Interviewer: One arginine stands out at this site on the bacterial protein TsaE, a positive charge among acidic and hydrophobic neighbors.

The target sequence is: MNHADVFFQRYLPDEQATNELGAELAAVLLENKDEILSSGLNIRLCGDLGAGKTTLTRALLRALGFEGRVKSPTFTLLEPYSIDGFTLNHFDFYRFEDPEEFEDAGFRENFGPGRVCVTEWTQKAEPLVPGADLMISLLPKDDGREVQVSALTDHGVRIVRGLER

The starting minibinder is: SEEELLEEAEEKLYETEEYLEEAIADYRELVELYRNAGGSSENNDARLRNLLQLMAYQAKRIPRLRAKIAELEEMIAERARREEEEEAQ

The two are predicted to dock like this:
């Protein structure tokens, strides 16, 4: 299937708009929980430093019901969150010097059934990191951000279609 | 240069050793906090497992960095020996 034309796009003028997108994404993930439990879901976040990647991840976690502190895993490499029967794993590979570090950390075991994996700076762990189902790009626009959510797999298509509704 | 690569490797080794020490300290602190709180939770267990993964990651990097440093030191020493021999001629 050709996924190139399956995407969702929105202007985010402020943090409230990011929080609203996070809540919409959370709802779609919950609607697709059975597929997440059976095969997992991999989300690649793209954007420069300060683009809002961690803000969006926090918004998603809040909407999924996590109430604790959410911070970028820049130094810890991975922050796991247990959410109503599945795990959200938030990765930041910024500090990787070599993709082999992915194997050194044993991170492959943190992907798969029951896991939503949200990765930042994913190219640092290529080609060892599993492929993404979704790519979320945050680019500056005016005083806010332009978000684009692109499907990369059939699973990703179902998520993007959910966001469009 | 080999000298620049050596300095980078030495700095990375120092940082890696510091991160390992910090992860060990964090692990010990979290274990004590959970013991005193009278139990565990799925998030607490996940955090402890993540710290073990981080410690293992850092521990695997240390011998690789030390080997790289030793290799670079040997290359620099070999070059210096050749230069000394050429100057003595």
């Amino acid at each position: 299937m050709n996924h190139a034309d399956v995407f969702f796009q929105r202007y985010l003028p402020d943090e409230q708009a990011t929080n609203e997108l996070g809540a919409e994404l959370a709802a779609v993930l919950l609607e697709n929980k059975d597929e997440i439990l059976s095969s997992g879901l991999n989300i690649r976040l793209c954007g420069d430093l300060g683009a809002g990647k961690t803000t969006l991840t926090r918004a998603l976690l809040r909407a999924l019901g996590f109430e604790g502190r959410v911070k970028s895993p820049t130094f810890t490499l991975l922050e796991p969150y247990s959410i109503d029967g599945f795990t959200l794993n938030h990765f930041d590979f910024y500090r990787f010097e070599d993709p082999e570090e992915f194997e050194d950390a044993g991170f492959r075991e943190n992907f798969g059934p029951g896991r939503v994996c949200v990765t930042e700076w994913t190219q640092k762990a290529e080609p060892l990191v599993p492929g993404a189902d979704l790519m979320i790009s945050l680019l500056p626009k005016d005083d806010g951000r332009e978000v684009q959510v692109s499907a990369l797999t059939d699973h990703g298509v179902r998520i993007v279609r959910g966001l469009e509704r | 240069s080999e000298e620049e690569l050596l300095e980078e490797a030495e700095e990375k080794l120092y940082e890696t050793e510091e991160y390992l020490e910090e992860a060990i300290a964090d692990y010990r602190e979290l274990v004590e906090l959970y013991r005193n709180a009278g139990g565990s939770s799925e998030n607490n267990d996940a955090r402890l497992r993540n710290l073990l993964q981080l410690m293992a990651y850092q521990a695997k990097r240390i011998p690789r960095l030390r080997a790289k440093i030793a290799e670079l030191e040997e290359m620099i020493a070999e070059r210096a020996r050749r230069e000394e021999e050429e100057e003595a001629q």

How do they meet?

Designer: The binder's first helix lies by that arginine, Arg95, while its second runs from the target's Ser82 and Pro80 to an acidic patch around Glu101 and Asp104. All structures and binding effects here are computed, and none has been checked by experiment.

Interviewer: The first round is Y19Q. The binder's Tyr19 rests against the target's Phe75. What happens?

Designer: The substitution is predicted to be harmless. Gln19 only grazes the target's Phe75 and Arg95, and a few contacts elsewhere slip, so the aromatic pairing seems dispensable. The starting design stays.

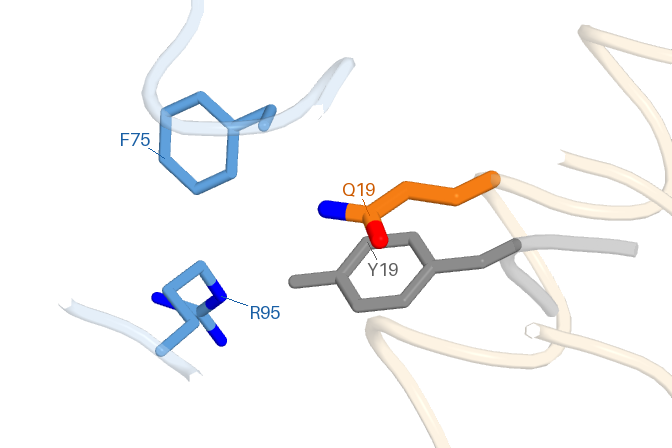
Y19Q near Phe75 and Arg95, with the old side chain gray, the new one orange and target residues blue. Only one of the repeated predictions is pictured each time, with dashes for its possible hydrogen bonds; the description keeps to bonds found in a majority of the models.

Interviewer: What about E42Q, in the second helix? Glu42 hydrogen bonds to the target's Ser82.

Designer: Predicted binding is about the same, and we keep Glu42. The glutamine finds no lasting partner, which suggests that this hydrogen bond contributes little.

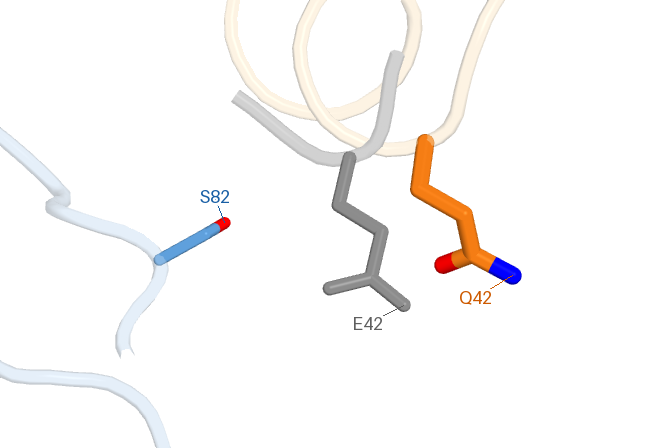
E42Q beside the target's Ser82.

Interviewer: Next come Y19T and E42K together, replacing those same partners of the target's Phe75 and Ser82.

Designer: The pair is predicted to impair binding and is dropped. No reliable bound arrangement emerges. Each position accepts glutamine, so the trouble may be threonine's weaker helix preference or the charge reversal, but we can't separate them.

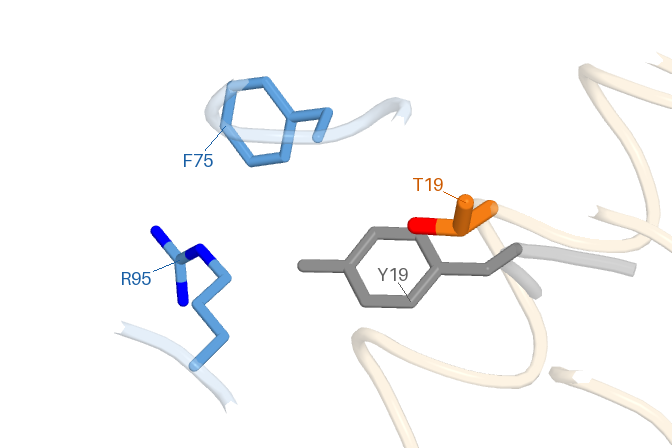
Y19T with the target's Phe75 and Arg95.

Interviewer: Take N43T, R47K and N50L. Asn43 hydrogen bonds to the backbone of the target's Ser82, and Arg47 brushes Glu79 and Pro80. Asn50 bonds to the Leu78 backbone and lies against Leu78 and Pro80.

Designer: That is a predicted loss, so none is kept. The binder's placement becomes uncertain. Removing both amides that grip the target's backbone could explain it, though no single substitution can be blamed.

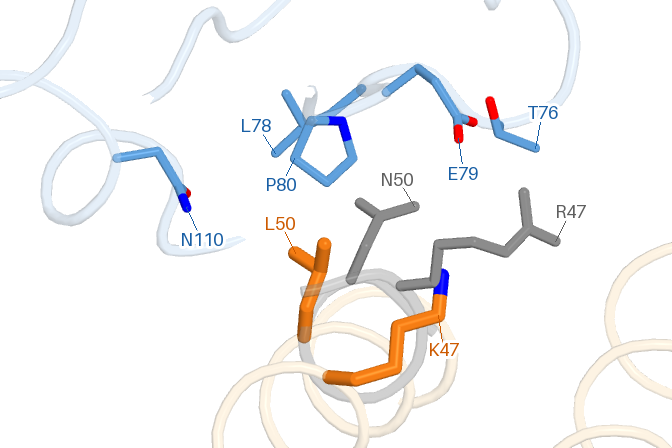
N50L and R47K near the target's Leu78, Glu79 and Pro80.

Interviewer: And E15L with Y57I? Glu15 forms a salt bridge with the target's Arg95. Tyr57 nestles among Leu77, Glu101, Asp104 and Ala105, hydrogen bonding to Glu101.

Designer: They are computed to be neutral, and we leave them behind. Leu15 has no steady contact, while Ile57 meets the target's Glu101, Ala105 and Phe107. The binder's Lys60 gains a salt bridge to Asp104, but its Asn43 lets go of Ser82, so gains and losses may cancel.

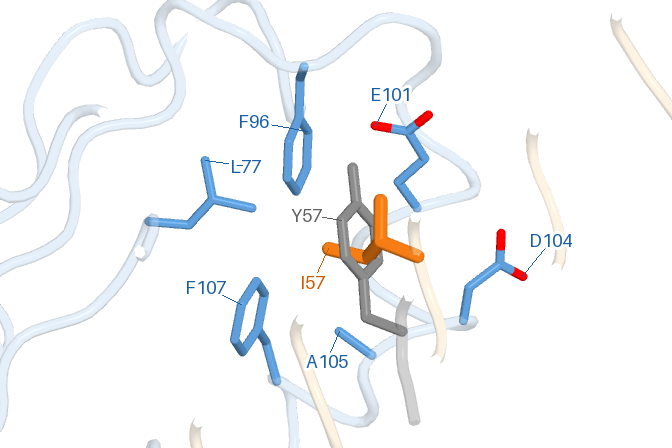
Y57I among the target's Leu77, Glu101, Ala105 and Phe107.

Interviewer: Now E42Q with Y57E, changing the partner of the target's Ser82 and the tyrosine between Leu77 and Glu101.

Designer: This is expected to hurt, and it isn't adopted. The modeled complex has no dependable arrangement. Since E42Q alone is tolerated, Glu57 is the likely cause: it would trade hydrophobic surface for a negative charge beside the target's Glu101 and Asp104.

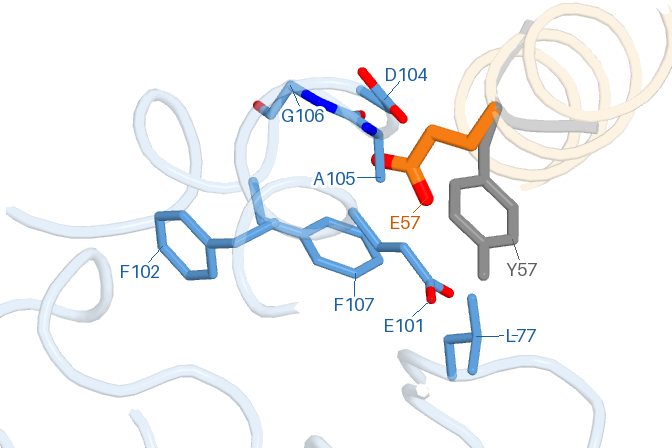
Y57E laid onto the earlier design's pose, near the target's Leu77, Glu101 and Asp104.

Interviewer: How about K12R and E15Q? Lys12 pairs with the target's Glu97 but sits near the like-charged Arg95, which is Glu15's partner.

Designer: No real change is predicted, so neither carries forward. Arg12 bridges the target's Glu97 and Glu101 and hydrogen bonds to the Arg95 backbone, while Gln15 hardly reaches Arg95. Exposed charge pairs compete with water, which may be why rearranging them matters little.

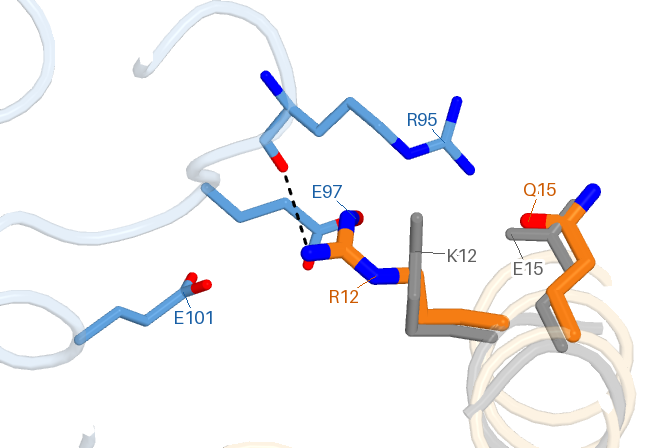
K12R and E15Q with the target's Arg95, Glu97 and Glu101.

Interviewer: Then R79A. The binder's Arg79 makes no steady contact with the target.

Designer: It is predicted to be harmless, and we keep the arginine. Ala79 is also away from the interface, presumably leaving it undisturbed.

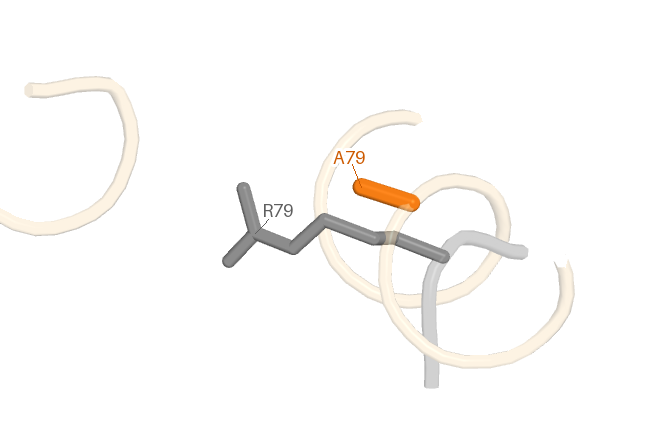
R79A, with the old binder laid onto the new pose and no target residue near enough to draw.

Interviewer: What does Q53T do? Gln53 hydrogen bonds to the target's Asn110 and to the backbone of Ala105 and Gly106.

Designer: It is computed to be unfavorable, so Gln53 stays. The variant has no convincing docked position. Threonine is probably too short to span those partners, and it lacks an amide that can donate and accept hydrogen bonds at separate atoms.

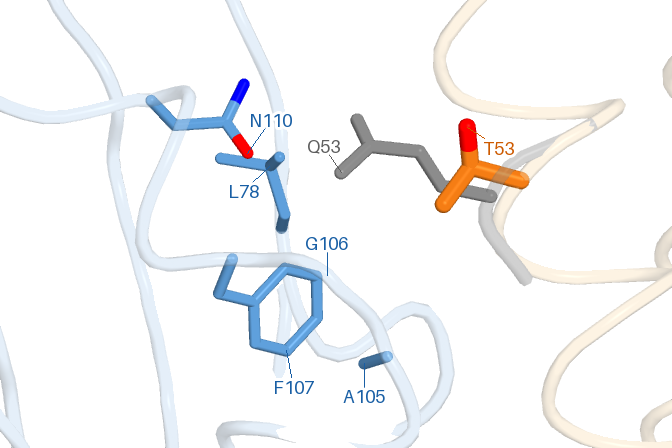
Q53T near the target's Ala105, Gly106 and Asn110.

Interviewer: And E71F? The binder's Glu71 has no regular partner on the target.

Designer: Binding is expected to stay much as it is, and the substitution is set aside. Phe71 finds nothing to rest against. The binder's Lys12 loses its salt bridge to Glu97, apparently at little cost.

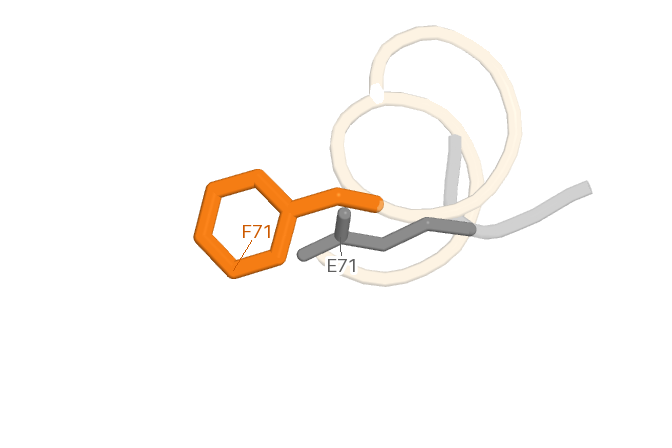
E71F, with no target residue near enough to draw.

Interviewer: The next round combines Y14A, Y19Q and A46L. Tyr14 has no steady contact, Tyr19 lies against the target's Phe75, and Ala46 touches Pro80.

Designer: Together they are predicted to improve binding, and this becomes the best design so far. Leu46 spreads across the target's Pro80, Tyr81 and Ser82, while Ala14 stays clear and Gln19 skims Phe75. The larger hydrophobic side chain plausibly fills space that alanine leaves open, although A46L is never tried alone.

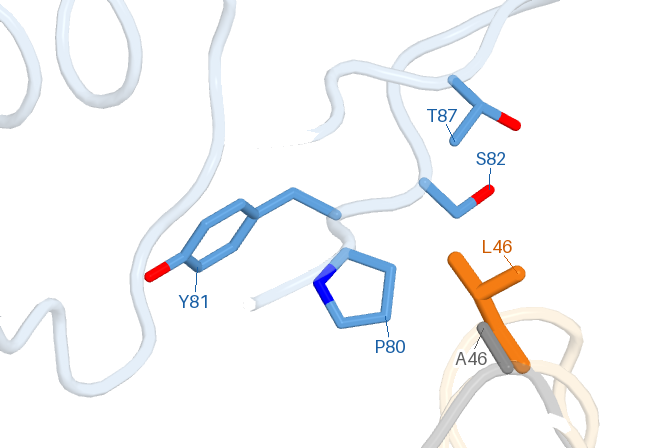
A46L with the target's Pro80, Tyr81, Ser82 and Thr87.

Interviewer: On that design, what about N43Q? Asn43 touches the target's Ser82 and bonds to its backbone.

Designer: It brings a predicted gain and is carried forward. Gln43 hydrogen bonds to the backbone of both Pro80 and Ser82, and leans against the target's Phe66 and Tyr81. The extra methylene seems to let the same amide reach farther along the strand.

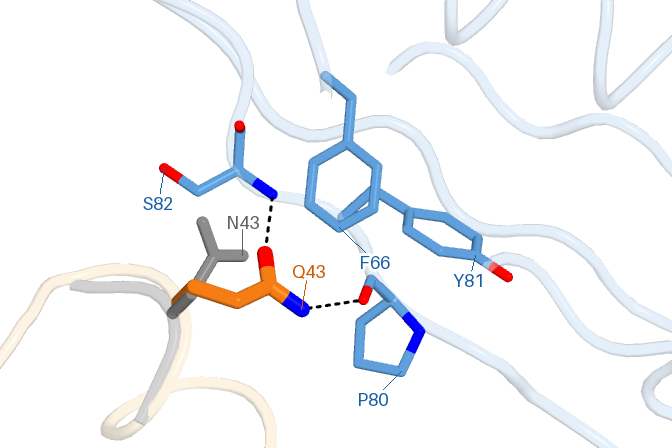
N43Q with the target's Phe66, Pro80, Tyr81 and Ser82.

Interviewer: Now E15A, at the glutamate that pairs with the target's Arg95.

Designer: The computed effect is neutral, so Glu15 remains. Alanine makes no lasting contact. Along with the leucine and glutamine variants, this suggests the salt bridge is optional.

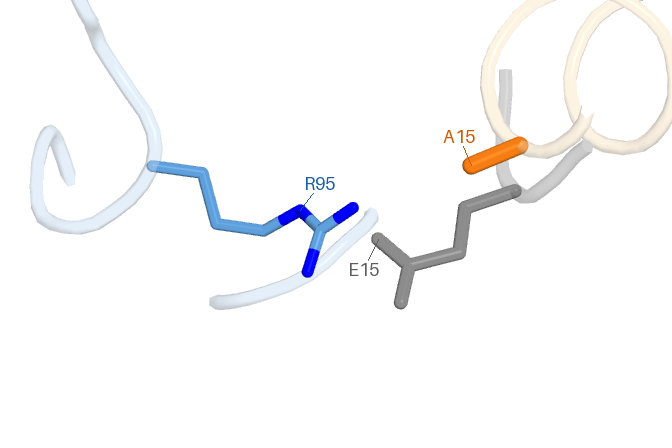
E15A near the target's Arg95.

Interviewer: What of Y57W? Tyr57 still sits among the target's Leu77, Glu101, Asp104 and Ala105, with its hydrogen bond to Glu101.

Designer: Tryptophan is predicted to be helpful, and it joins the best design so far. It keeps Leu77, Ala105 and the bond to Glu101, and extends to the target's Arg95 and Phe96. Nearby, the binder's Gln19 bonds to Arg95 as Glu15 releases it. The broader ring probably covers more surface while its NH takes over from the hydroxyl.

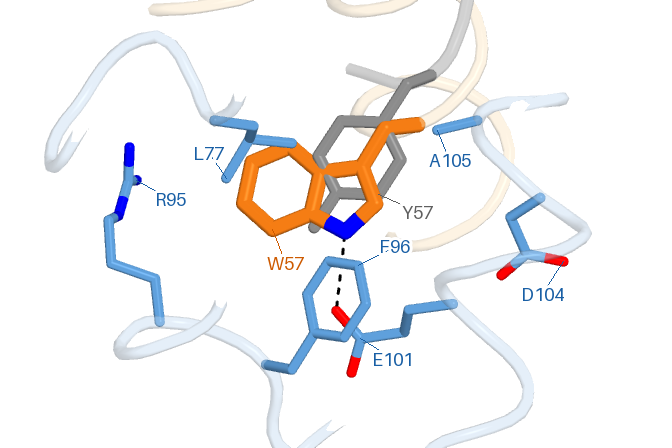
Y57W among the target's Leu77, Arg95, Phe96, Glu101 and Ala105.

Interviewer: Consider L46V, R49H and R64H. Leu46 covers the target's Pro80, Tyr81, Ser82 and Thr87. Arg49 has no steady partner, and Arg64 touches Glu100 and forms a salt bridge with Asp104.

Designer: The result is a large predicted loss, and all are discarded. Val46 reaches only Pro80 and His64 loses touch with the target, though His49 hydrogen bonds to Glu109. Reduced packing and the missing positive charge could both contribute, in unknown shares.

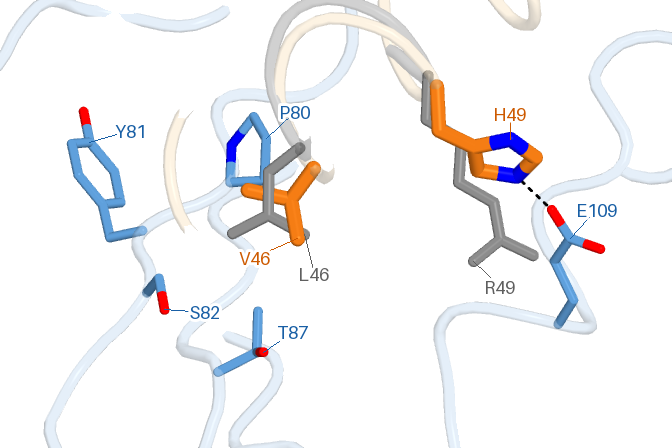
L46V and R49H with the target's Pro80, Tyr81, Ser82, Thr87 and Glu109.

Interviewer: How does N50V fare? Asn50 lies against the target's Leu78 and Pro80 and bonds to the Leu78 backbone.

Designer: It is predicted to be harmless, but isn't retained. Val50 touches both residues without the hydrogen bond, while contacts shuffle along the binder's first helix. That bond appears unnecessary, so its loss alone is unlikely to explain the earlier round containing N50L.

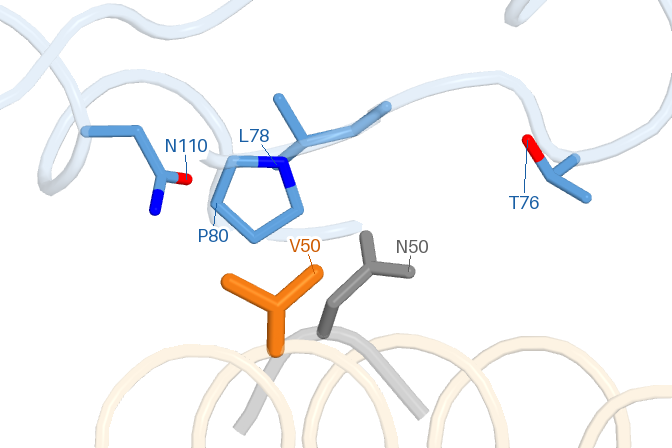
N50V with the target's Leu78 and Pro80.

Interviewer: And R47E with N50A? Arg47 now has no steady contact, and Asn50 still holds the target's Leu78 and Pro80.

Designer: The pair is computed to be favorable, and both are kept. Ala50 still meets Leu78 and Pro80, while Glu47 just brushes Pro80. The binder's Gln53 gains a bond to the Ala105 backbone, and its Leu46 loses Tyr81. A small, helix-favoring alanine may seat the helix better, but the contacts don't settle the cause, and the charge reversal could matter too.

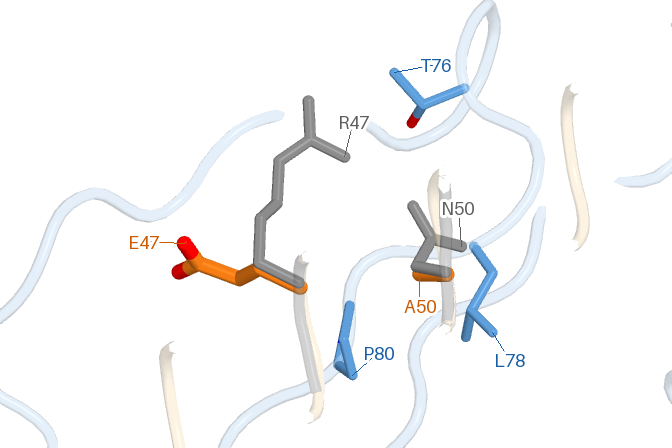
N50A and R47E near the target's Thr76, Leu78 and Pro80.

Interviewer: Which design comes out best overall?

Designer: The one carrying Y14A, Y19Q, N43Q, A46L, R47E, N50A and Y57W. Its predicted binding is far better than the starting design's, and its interface is modeled with confidence.

Its sequence is: SEEELLEEAEEKLAETEEQLEEAIADYRELVELYRNAGGSSEQNDLELRALLQLMAWQAKRIPRLRAKIAELEEMIAERARREEEEEAQ

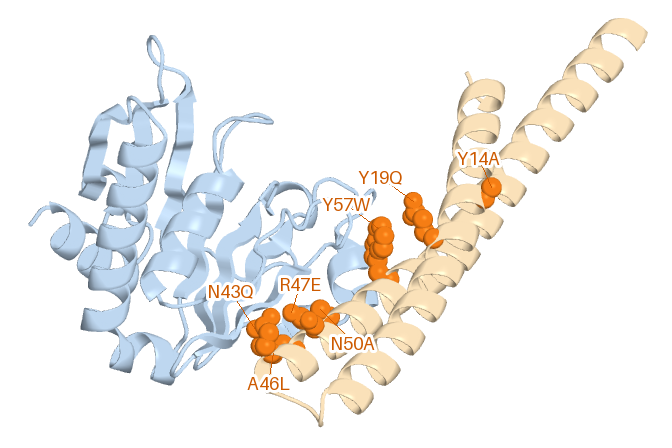
The final complex, with the target pale blue, the binder pale orange and side chains that differ from the start as orange spheres.

Interviewer: So what does this target want from a binder?

Designer: The predictions favor an interface carried by the binder's second helix. Along the target's strand, that means a long amide at position 43 for the Pro80 and Ser82 backbone, and probably leucine at 46 and a small residue at 50, though those two gains come with other substitutions. In the middle, they favor glutamine at 53 for Ala105, Gly106 and Asn110, and tryptophan at 57 for Leu77, Phe96 and Glu101. The binder's Leu54 rests against Thr76 and Leu77, and its Lys60, Arg61 and Arg64 face the acidic patch, though none of these is varied alone.

The first helix's pairings with the target's Phe75 and Arg95 look adjustable, and distant changes achieve little. The predictions argue against shortening Gln53, putting an acid at 57, or shrinking Leu46 while removing the positive charges at 49 and 64.